Target, an OB-fold nucleic acid binding domain-containing protein from Flavobacteriaceae: MEAKPEVYLNAETLISHFKNKDENFLEAEKIVSIEGTIKEINSLNNRMTILLEGGVDESACVICDMQTDQTKGLKKFKPKDTIRLKGVFKGFLKDAIFLNCVISQRKINE

Starting binder, a nanobody: DVQLVESGGGLVQPGGSLRLSCAASESISNINDLAWYRQGPGEQRELVAVIIGGSITSYADSVKGRFTISRDNAKNMVYLLMSNLRPEDTAVYYCNRLGGGPWGQGTQVTVSS

The two are predicted to dock like this:
């Protein structure tokens, strides 16, 4: 995932917009930088999925399916940590869904 | 593109159960975004269930608690177990990836007394 993000969002903001039926807030297939608090980290067969909290007392979350080369970088993260990811938005069902996600880091030095 | 073929539809009474199957032409082990859609009479195709990675699922509110999506990578199959069926579940059901791809013919589910 080397493409530059088109949109920068907070997970709670994204979930709030979809719950308020703002259908045009974000189009599928957009590359998004998404920041949020980790609710859950799922790991199976070296495949990791990060769930970001959708807000206080909110059951909807942001599901982020991580690229396989991100496993090492994710070892330092735990539930309740803040993380920023870059991924492809695929849509909203109950939860928002992102695929091909990577840990996003801001360049500090050129 | 992977070809996905739906089967298992039929006529069922309200409150009944049915399991739909989706057979893939190729290995699905590397496909992380498998889903079931449905299209009712005169309606747009709508997403009803998704399975992300190996085990993370999400469902439309209209089917949550009644439908279960699963996958069997060894058999190259995706399933939709439907229980407590209602007349409003009547539709042609399709499996695909999120974001689409070639659509199969689907499998008709009719819930009627």
């Amino acid at each position: 995932m080397e493409a530059k993000p088109e949109v920068y969002l907070n997970a709670e903001t994204l979930i709030s917009h979809f719950k308020n039926k703002d259908e045009n807030f974000l189009e599928a297939e957009k590359i998004v930088s998404i920041e949020g608090t980790i609710k859950e980290i799922n790991s199976l067969n070296n495949r990791m999925t990060i769930l970001l909290e959708g807000g206080v007392d909110e059951s909807a979350c942001v599901i982020c399916d991580m690229q396989t080369d991100q496993t090492k970088g994710l070892k330092k993260f735990k539930p309740k940590d803040t993380i920023r990811l870059k991924g492809v938005f695929k849509g909203f069902l109950k939860d928002a869904i992102f695929l091909n996600c990577v840990i996003s880091q801001r360049k500090i030095n050129e | 593109d992977v070809q996905l073929v739906e089967s298992g539809g039929g006529l069922v009474q309200p409150g009944g159960s049915l399991r739909l199957s989706c057979a893939a032409s190729e290995s699905i082990s590397n496909i992380n975004d498998l889903a079931w859609y449905r299209q009712g009479p005169g309606e747009q195709r709508e997403l009803v269930a998704v399975i992300i990675g190996g085990s993370i699922t999400s469902y439309a509110d209209s089917v949550k608690g009644r439908f279960t999506i699963s996958r069997d990578n060894a058999k190259n199959m995706v399933y939709l177990l439907m229980s407590n069926l209602r007349p409003e579940d009547t539709a042609v059901y399709y499996c695909n990836r999120l974001g689409g791809g070639p659509w199969g013919q689907g499998t008709q589910v009719t819930v009627s007394s």

The site spans several strands of the target and their adjoining loops. Target I63, L93, I97 and L99 offer a hydrophobic surface, accompanied by polar N42 and T49 and charged R47, D65, K90, K94 and D95. The starting nanobody meets it with N32 and D33 of CDR1, I52, I56 and S58 of CDR2, L98 of CDR3, and framework L47 and K64. Numbering is sequential along each chain and follows no antibody scheme.

All structures and outcomes here are inferred from computer predictions, not measured. Each variant is made from the best design so far, called the template.

## Variant 1

Problem: What follows from I56->V/Y59->R, both in CDR2?

Solution: The variant is a better predicted binder and becomes the template. V56 keeps the isoleucine's contacts with target N42, T49 and I63 and adds L51. R59, like the tyrosine, only grazes target L93 and K94. Binder K64 also loses contact with target K94, which may relieve repulsion between positive charges. Neither substitution can be credited alone.

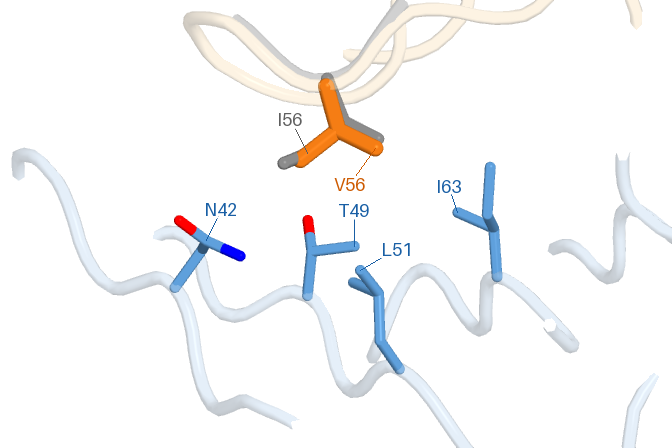
I56->V with target N42, T49, L51 and I63, showing the old side chain in gray, the new one in orange and target residues in blue. In every panel, a dashed line is a polar contact in that particular model; the discussion ignores those that don't recur across predictions.

## Variant 2

Problem: How does CDR2 respond to V50->R/S58->Y?

Solution: Predicted affinity decreases sharply, and no reliable pose emerges. In the template, V50 rests against target L93 and I97, while S58 hydrogen-bonds to target D95 and to the backbone of K94 and D95. A charge on that hydrophobic surface, or a ring in the serine's place, could each be responsible.

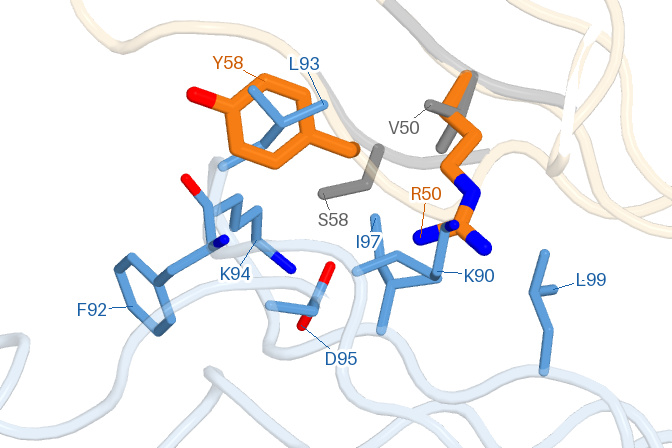
V50->R/S58->Y laid onto the template's pose, with target L93, K94, D95 and I97.

## Variant 3

Problem: What does S29->T/S58->M do to the complex?

Solution: It comes out far behind in the prediction and cannot be placed with confidence. S29 in CDR1 bonds to target R47 through its backbone, which threonine could also do. Suspicion therefore falls more on M58, which lacks the hydroxyl that serine offers the target loop at K94 and D95.

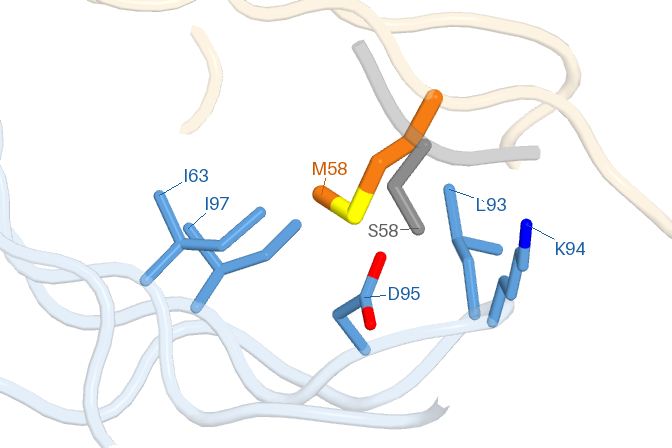
S58->M with target I63, L93, K94, D95 and I97.

## Variant 4

Problem: How does D33->Q/G54->R, spanning CDR1 and CDR2, compare with the template?

Solution: It is a much poorer predicted binder, with no dependable pose. D33 lies against target L99 in the template, and G54 skims target L44 and R47. An arginine at 54 might be repelled by R47, though the longer glutamine may also contribute.

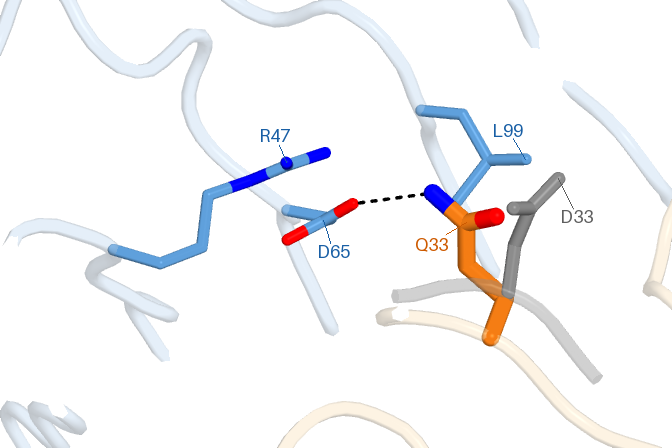
D33->Q with target R47, D65 and L99.

## Variant 5

Problem: What happens when T57->W/R59->Y puts aromatic rings into CDR2?

Solution: The variant greatly underperforms in silico, and its placement is uncertain. Both template residues make only glancing contact, T57 with target I63 and D95, and R59 with L93 and K94. The starting design accommodates Y59, so the bulky tryptophan is the likelier cause.

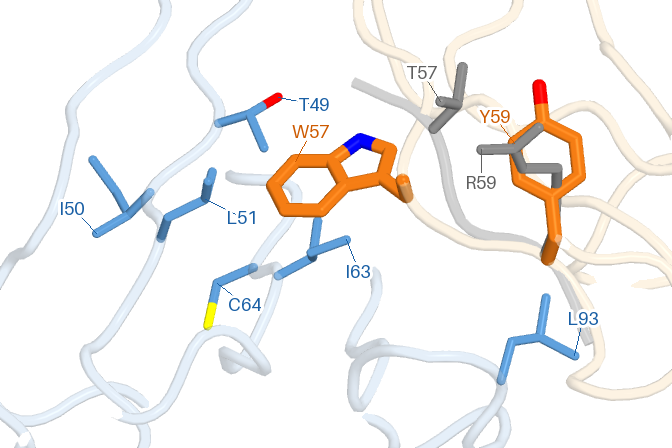
T57->W/R59->Y laid onto the template's pose, with target T49, L51, I63 and L93.

## Variant 6

Problem: Does G54->E/R59->Y in CDR2 alter the prediction?

Solution: Predicted affinity is about unchanged, and the template stays. Where glycine hardly reaches the target, E54 lies against L44 and R47 and forms a salt bridge with R47. Y59 remains at the fringe of target L93 and K94. The bridge brings no net gain, perhaps because losing glycine's flexibility or R59 offsets it.

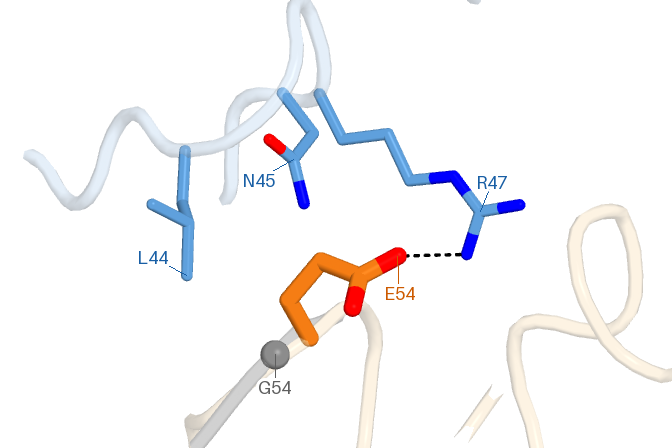
G54->E with target L44, N45 and R47.

## Variant 7

Problem: What is the effect of S29->D/D33->Y, both in CDR1?

Solution: The pair is predicted to destabilize the complex severely, leaving no trustworthy pose. The template has a backbone hydrogen bond from S29 to target R47 and contact between D33 and target L99. Tyrosine may be too large at 33, but these contacts do not settle the cause.

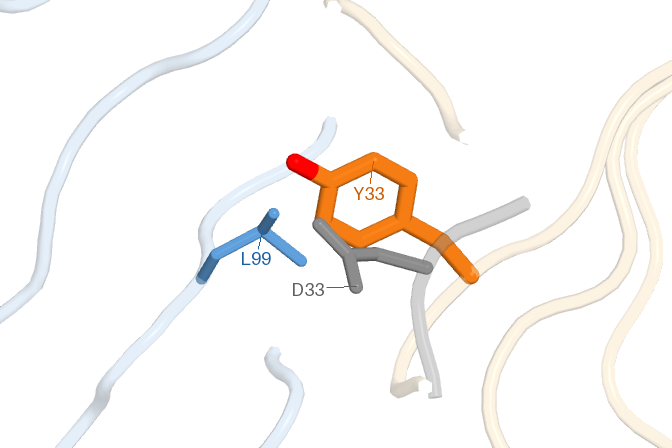
D33->Y with target L99.

## Variant 8

Problem: How does the CDR2 pair I52->L/S58->Y fare?

Solution: It falls far behind in the prediction, without a credible docked position. Leucine branches differently from I52, which sits against target I63, D65, I97 and L99, and may fit less well. This is also another large loss that accompanies replacing S58, suggesting that its hydrogen bonds matter.

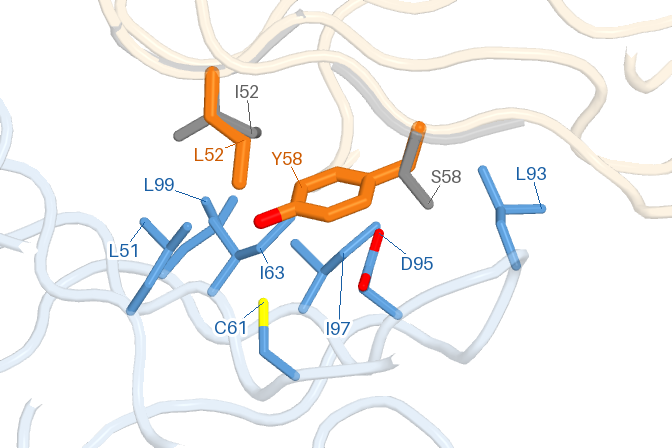
I52->L/S58->Y laid onto the template's pose, with target I63, L93, D95, I97 and L99.

## Variant 9

Problem: What comes of D33->N/I52->F, in CDR1 and CDR2?

Solution: Predicted affinity increases, and both substitutions enter the template. N33 trades contact with target L99 for a hydrogen bond to D65, an acid that plausibly prefers a neutral amide nearby to another acid. F52 keeps target I63, D65 and I97 and reaches T49 in place of L99.

Elsewhere, hydrogen bonds appear from the backbone of binder S29 to target N45 and from binder N32 to target T49. Binder V50 loses target I97, and binder L98 loses target K90. The gain belongs to the pair, since neither is tested alone.

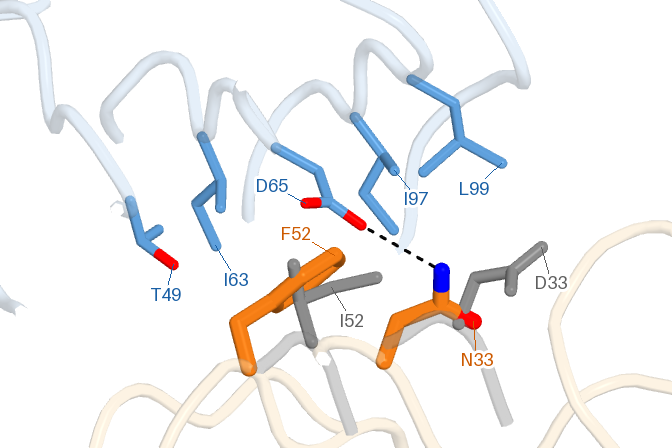
D33->N/I52->F with target T49, I63, D65, I97 and L99.

## Variant 10

Problem: Where does S55->N/R59->G in CDR2 leave the design?

Solution: The result is a far poorer predicted binder. N55 loses the serine's faint contact with target N42. G59 keeps the backbone-to-backbone hydrogen bond that R59 now makes with target K94, but binder S58 loses its own bond to that backbone. Glycine may loosen this stretch of CDR2.

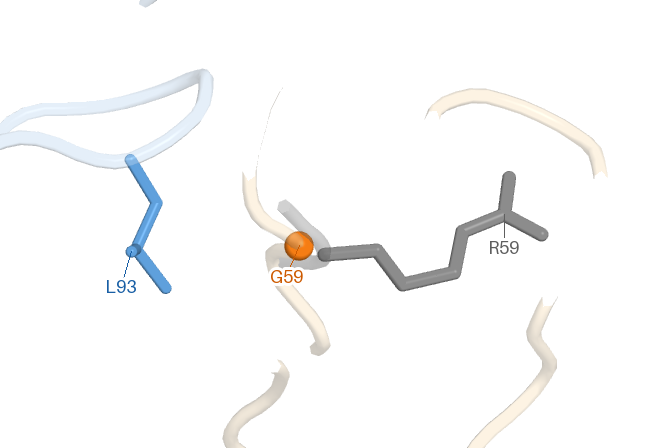
R59->G with target L93.

## Variant 11

Problem: How does the interface take N32->M/V56->D, in CDR1 and CDR2?

Solution: Predicted affinity decreases steeply, and the pose is unresolved. Methionine cannot reproduce the hydrogen bonds from N32 to target T49 and D65. Aspartate brings a charge to where V56 meets hydrophobic target L51 and I63. Either mismatch could account for the loss.

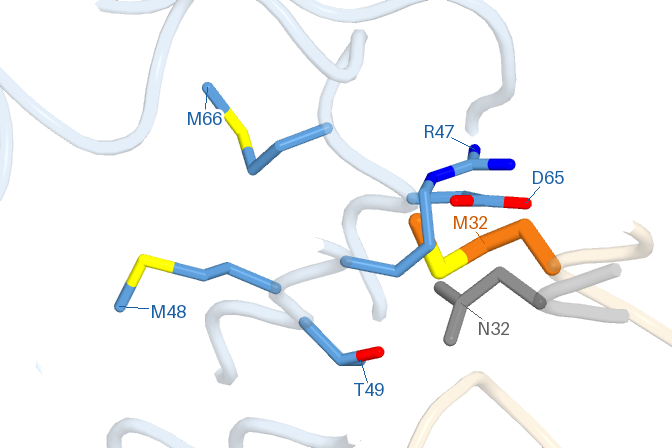
N32->M laid onto the template's pose, with target R47, M48, T49 and D65.

## Variant 12

Problem: What does the prediction make of G54->D/S58->P in CDR2?

Solution: This variant underperforms by a wide margin in silico and adopts a different pose. G54 brushes target L44 in the template, whereas neither D54 nor P58 keeps a consistent contact. Proline has no hydroxyl or backbone NH to donate, so it probably cannot hold the target loop at K94 and D95 as serine does.

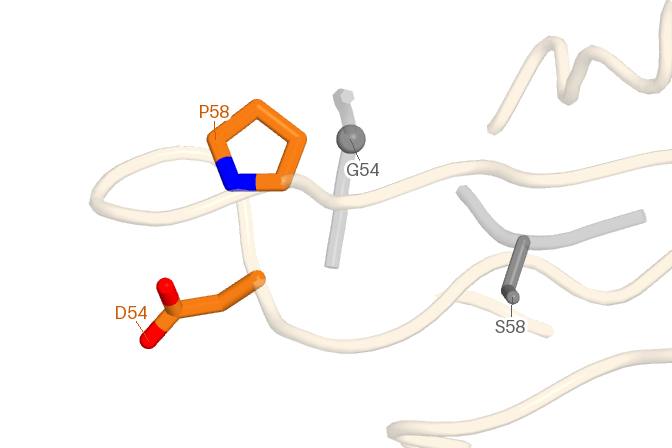
G54->D/S58->P, with the old binder laid onto the new pose.

## Variant 13

Problem: What results from S55->R/L98->I, in CDR2 and CDR3?

Solution: The variant comes out ahead in the prediction and is the new template. S55 only brushes target N42, but the long, positive R55 forms a salt bridge with target E40. I98 contacts target K90, I97 and L99, where the leucine meets just L99. Charge pairing and a closer hydrophobic fit may both contribute.

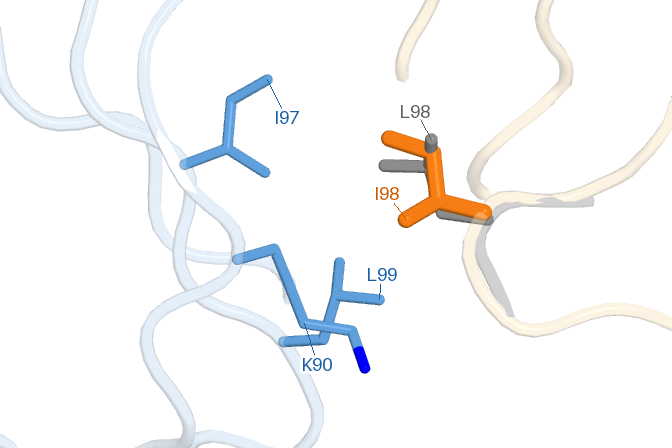
L98->I with target K90, I97 and L99.

## Variant 14

Problem: How does N32->E/F52->Y, in CDR1 and CDR2, affect the complex?

Solution: It is predicted to destabilize the complex greatly, and no convincing pose remains. Glutamate puts a negative charge where N32 hydrogen-bonds to acidic target D65. Tyrosine adds a hydroxyl to a ring lying against target T49, I63, D65, I97 and L99. Repulsion and the cost of burying that hydroxyl are both plausible causes.

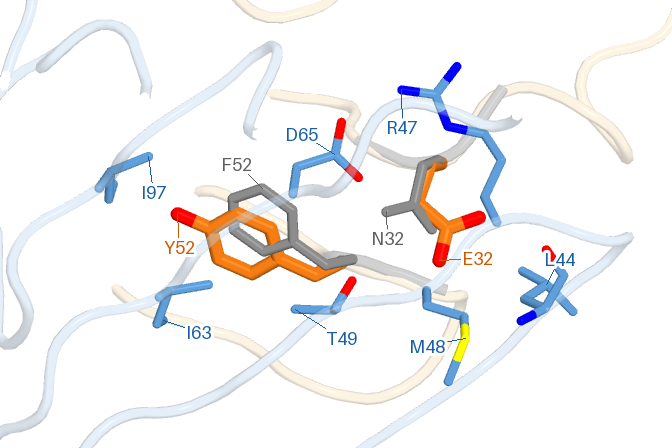
N32->E/F52->Y with target R47, T49, I63, D65 and I97.

## Variant 15

Problem: What do the larger side chains of N32->Y/G53->L bring to CDR1 and CDR2?

Solution: They give a much poorer predicted binder. Y32 retains target R47 but loses the hydrogen bonds to T49 and D65. L53 leans on target L44 and R47, where glycine only skims L44 and T49. Binder S29, F52 and R55 lose their links to target N45, T49 and E40, respectively, suggesting that the added bulk displaces neighbours.

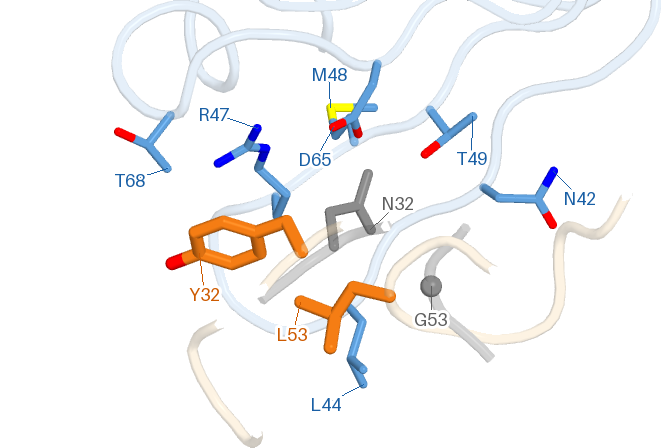
N32->Y/G53->L with target L44, R47, T49 and D65.

## Variant 16

Problem: How does R55->W/R59->Y in CDR2 compare?

Solution: Predicted affinity decreases markedly, and the pose shifts. W55 touches and hydrogen-bonds to target N42, but the salt bridge to E40 is gone. Y59 preserves the backbone bond with target K94, while binder S58 loses its bond to that backbone. The new contact apparently does not make up for these losses.

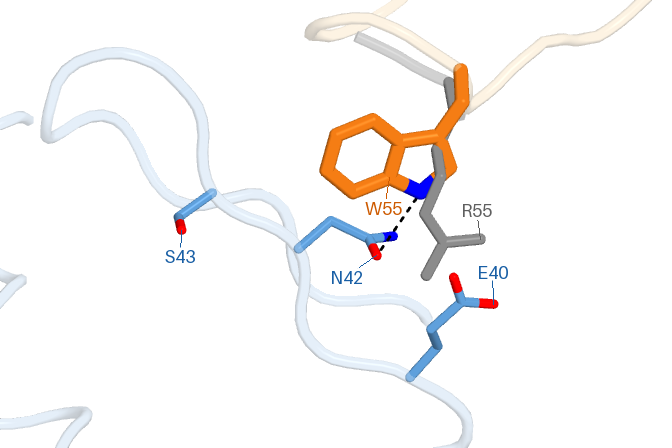
R55->W with target E40, N42 and S43.

## Variant 17

Problem: What changes with I31->V/V56->Q, in CDR1 and CDR2?

Solution: The design lands far behind in the prediction. V31 gives up a marginal contact with target R47. Q56 keeps target L51 and I63 but loses N42 and T49, and binder F52 parts from target I97 and L99. A longer, polar residue at 56 may disturb the hydrophobic fit.

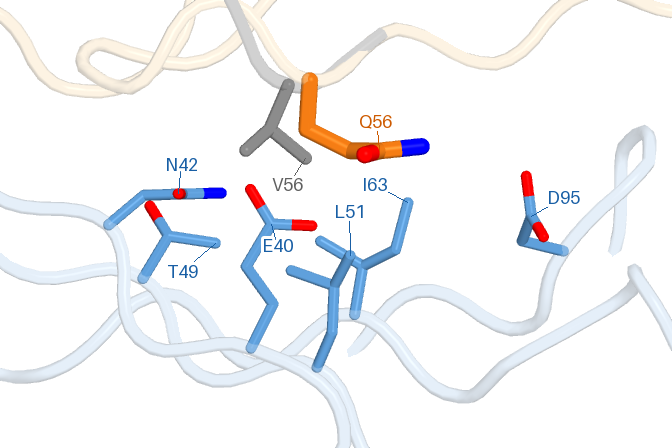
V56->Q with target N42, T49, L51 and I63.

## Variant 18

Problem: What is the outcome of T57->I/R59->I in CDR2?

Solution: In silico, it underperforms heavily. I57 still grazes target D95 but no longer I63. I59 loses the backbone bond with target K94 and only skirts L93 and K94, while binder S58 loses contact with L93. The isoleucines may change how this segment lies along the target loop.

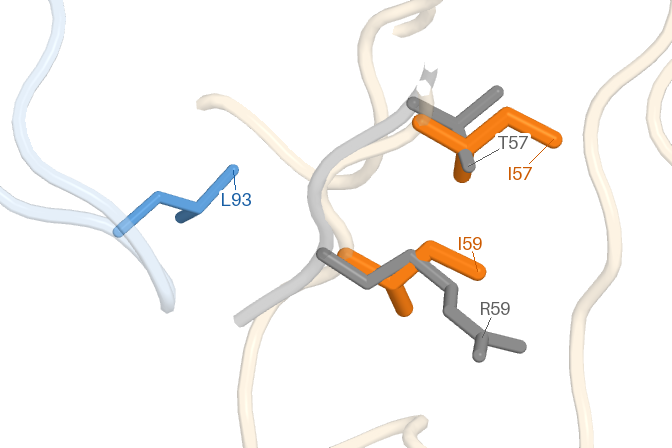
T57->I/R59->I with target L93.

## The design and its target

The best design is variant 13, which carries D33->N/I52->F/S55->R/I56->V/Y59->R/L98->I. It is a far better predicted binder than the start, and its interface is modelled with confidence.

Final sequence: DVQLVESGGGLVQPGGSLRLSCAASESISNINNLAWYRQGPGEQRELVAVIFGGRVTSRADSVKGRFTISRDNAKNMVYLLMSNLRPEDTAVYYCNRIGGGPWGQGTQVTVSS

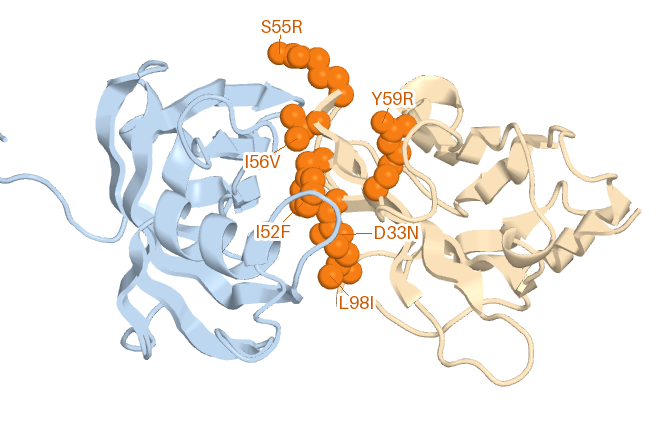
The whole final complex, with the target in pale blue, the binder in pale orange and side chains that differ from the start as orange spheres.

Because substitutions come in pairs, preferences at single positions are inferences. The predictions favor a closely fitted hydrophobic centre: binder F52 over target I63, I97 and L99, compact V56 against target L51 and I63, and I98 against target K90, I97 and L99. Binder L47 and V50 cover target L93.

Around that centre, they favor small hydrogen-bonding residues, with binder N32 facing target T49 and D65, and S58 facing the loop at K94 and D95. Every variant replacing either is a far poorer predicted binder. Neutral N33 and positive R55, the latter paired with target E40, each belong to a favored pair. Binder S29, N30 and R59 add backbone hydrogen bonds to target N45, R47 and K94, respectively.

The predictions disfavor variants with charged or polar groups at binder positions 50, 52 and 56, added bulk at 32, 53, 57 and 58, or glycine or isoleucine at 59. New contacts alone do not ensure a predicted gain, least of all when existing hydrogen bonds are lost along the way.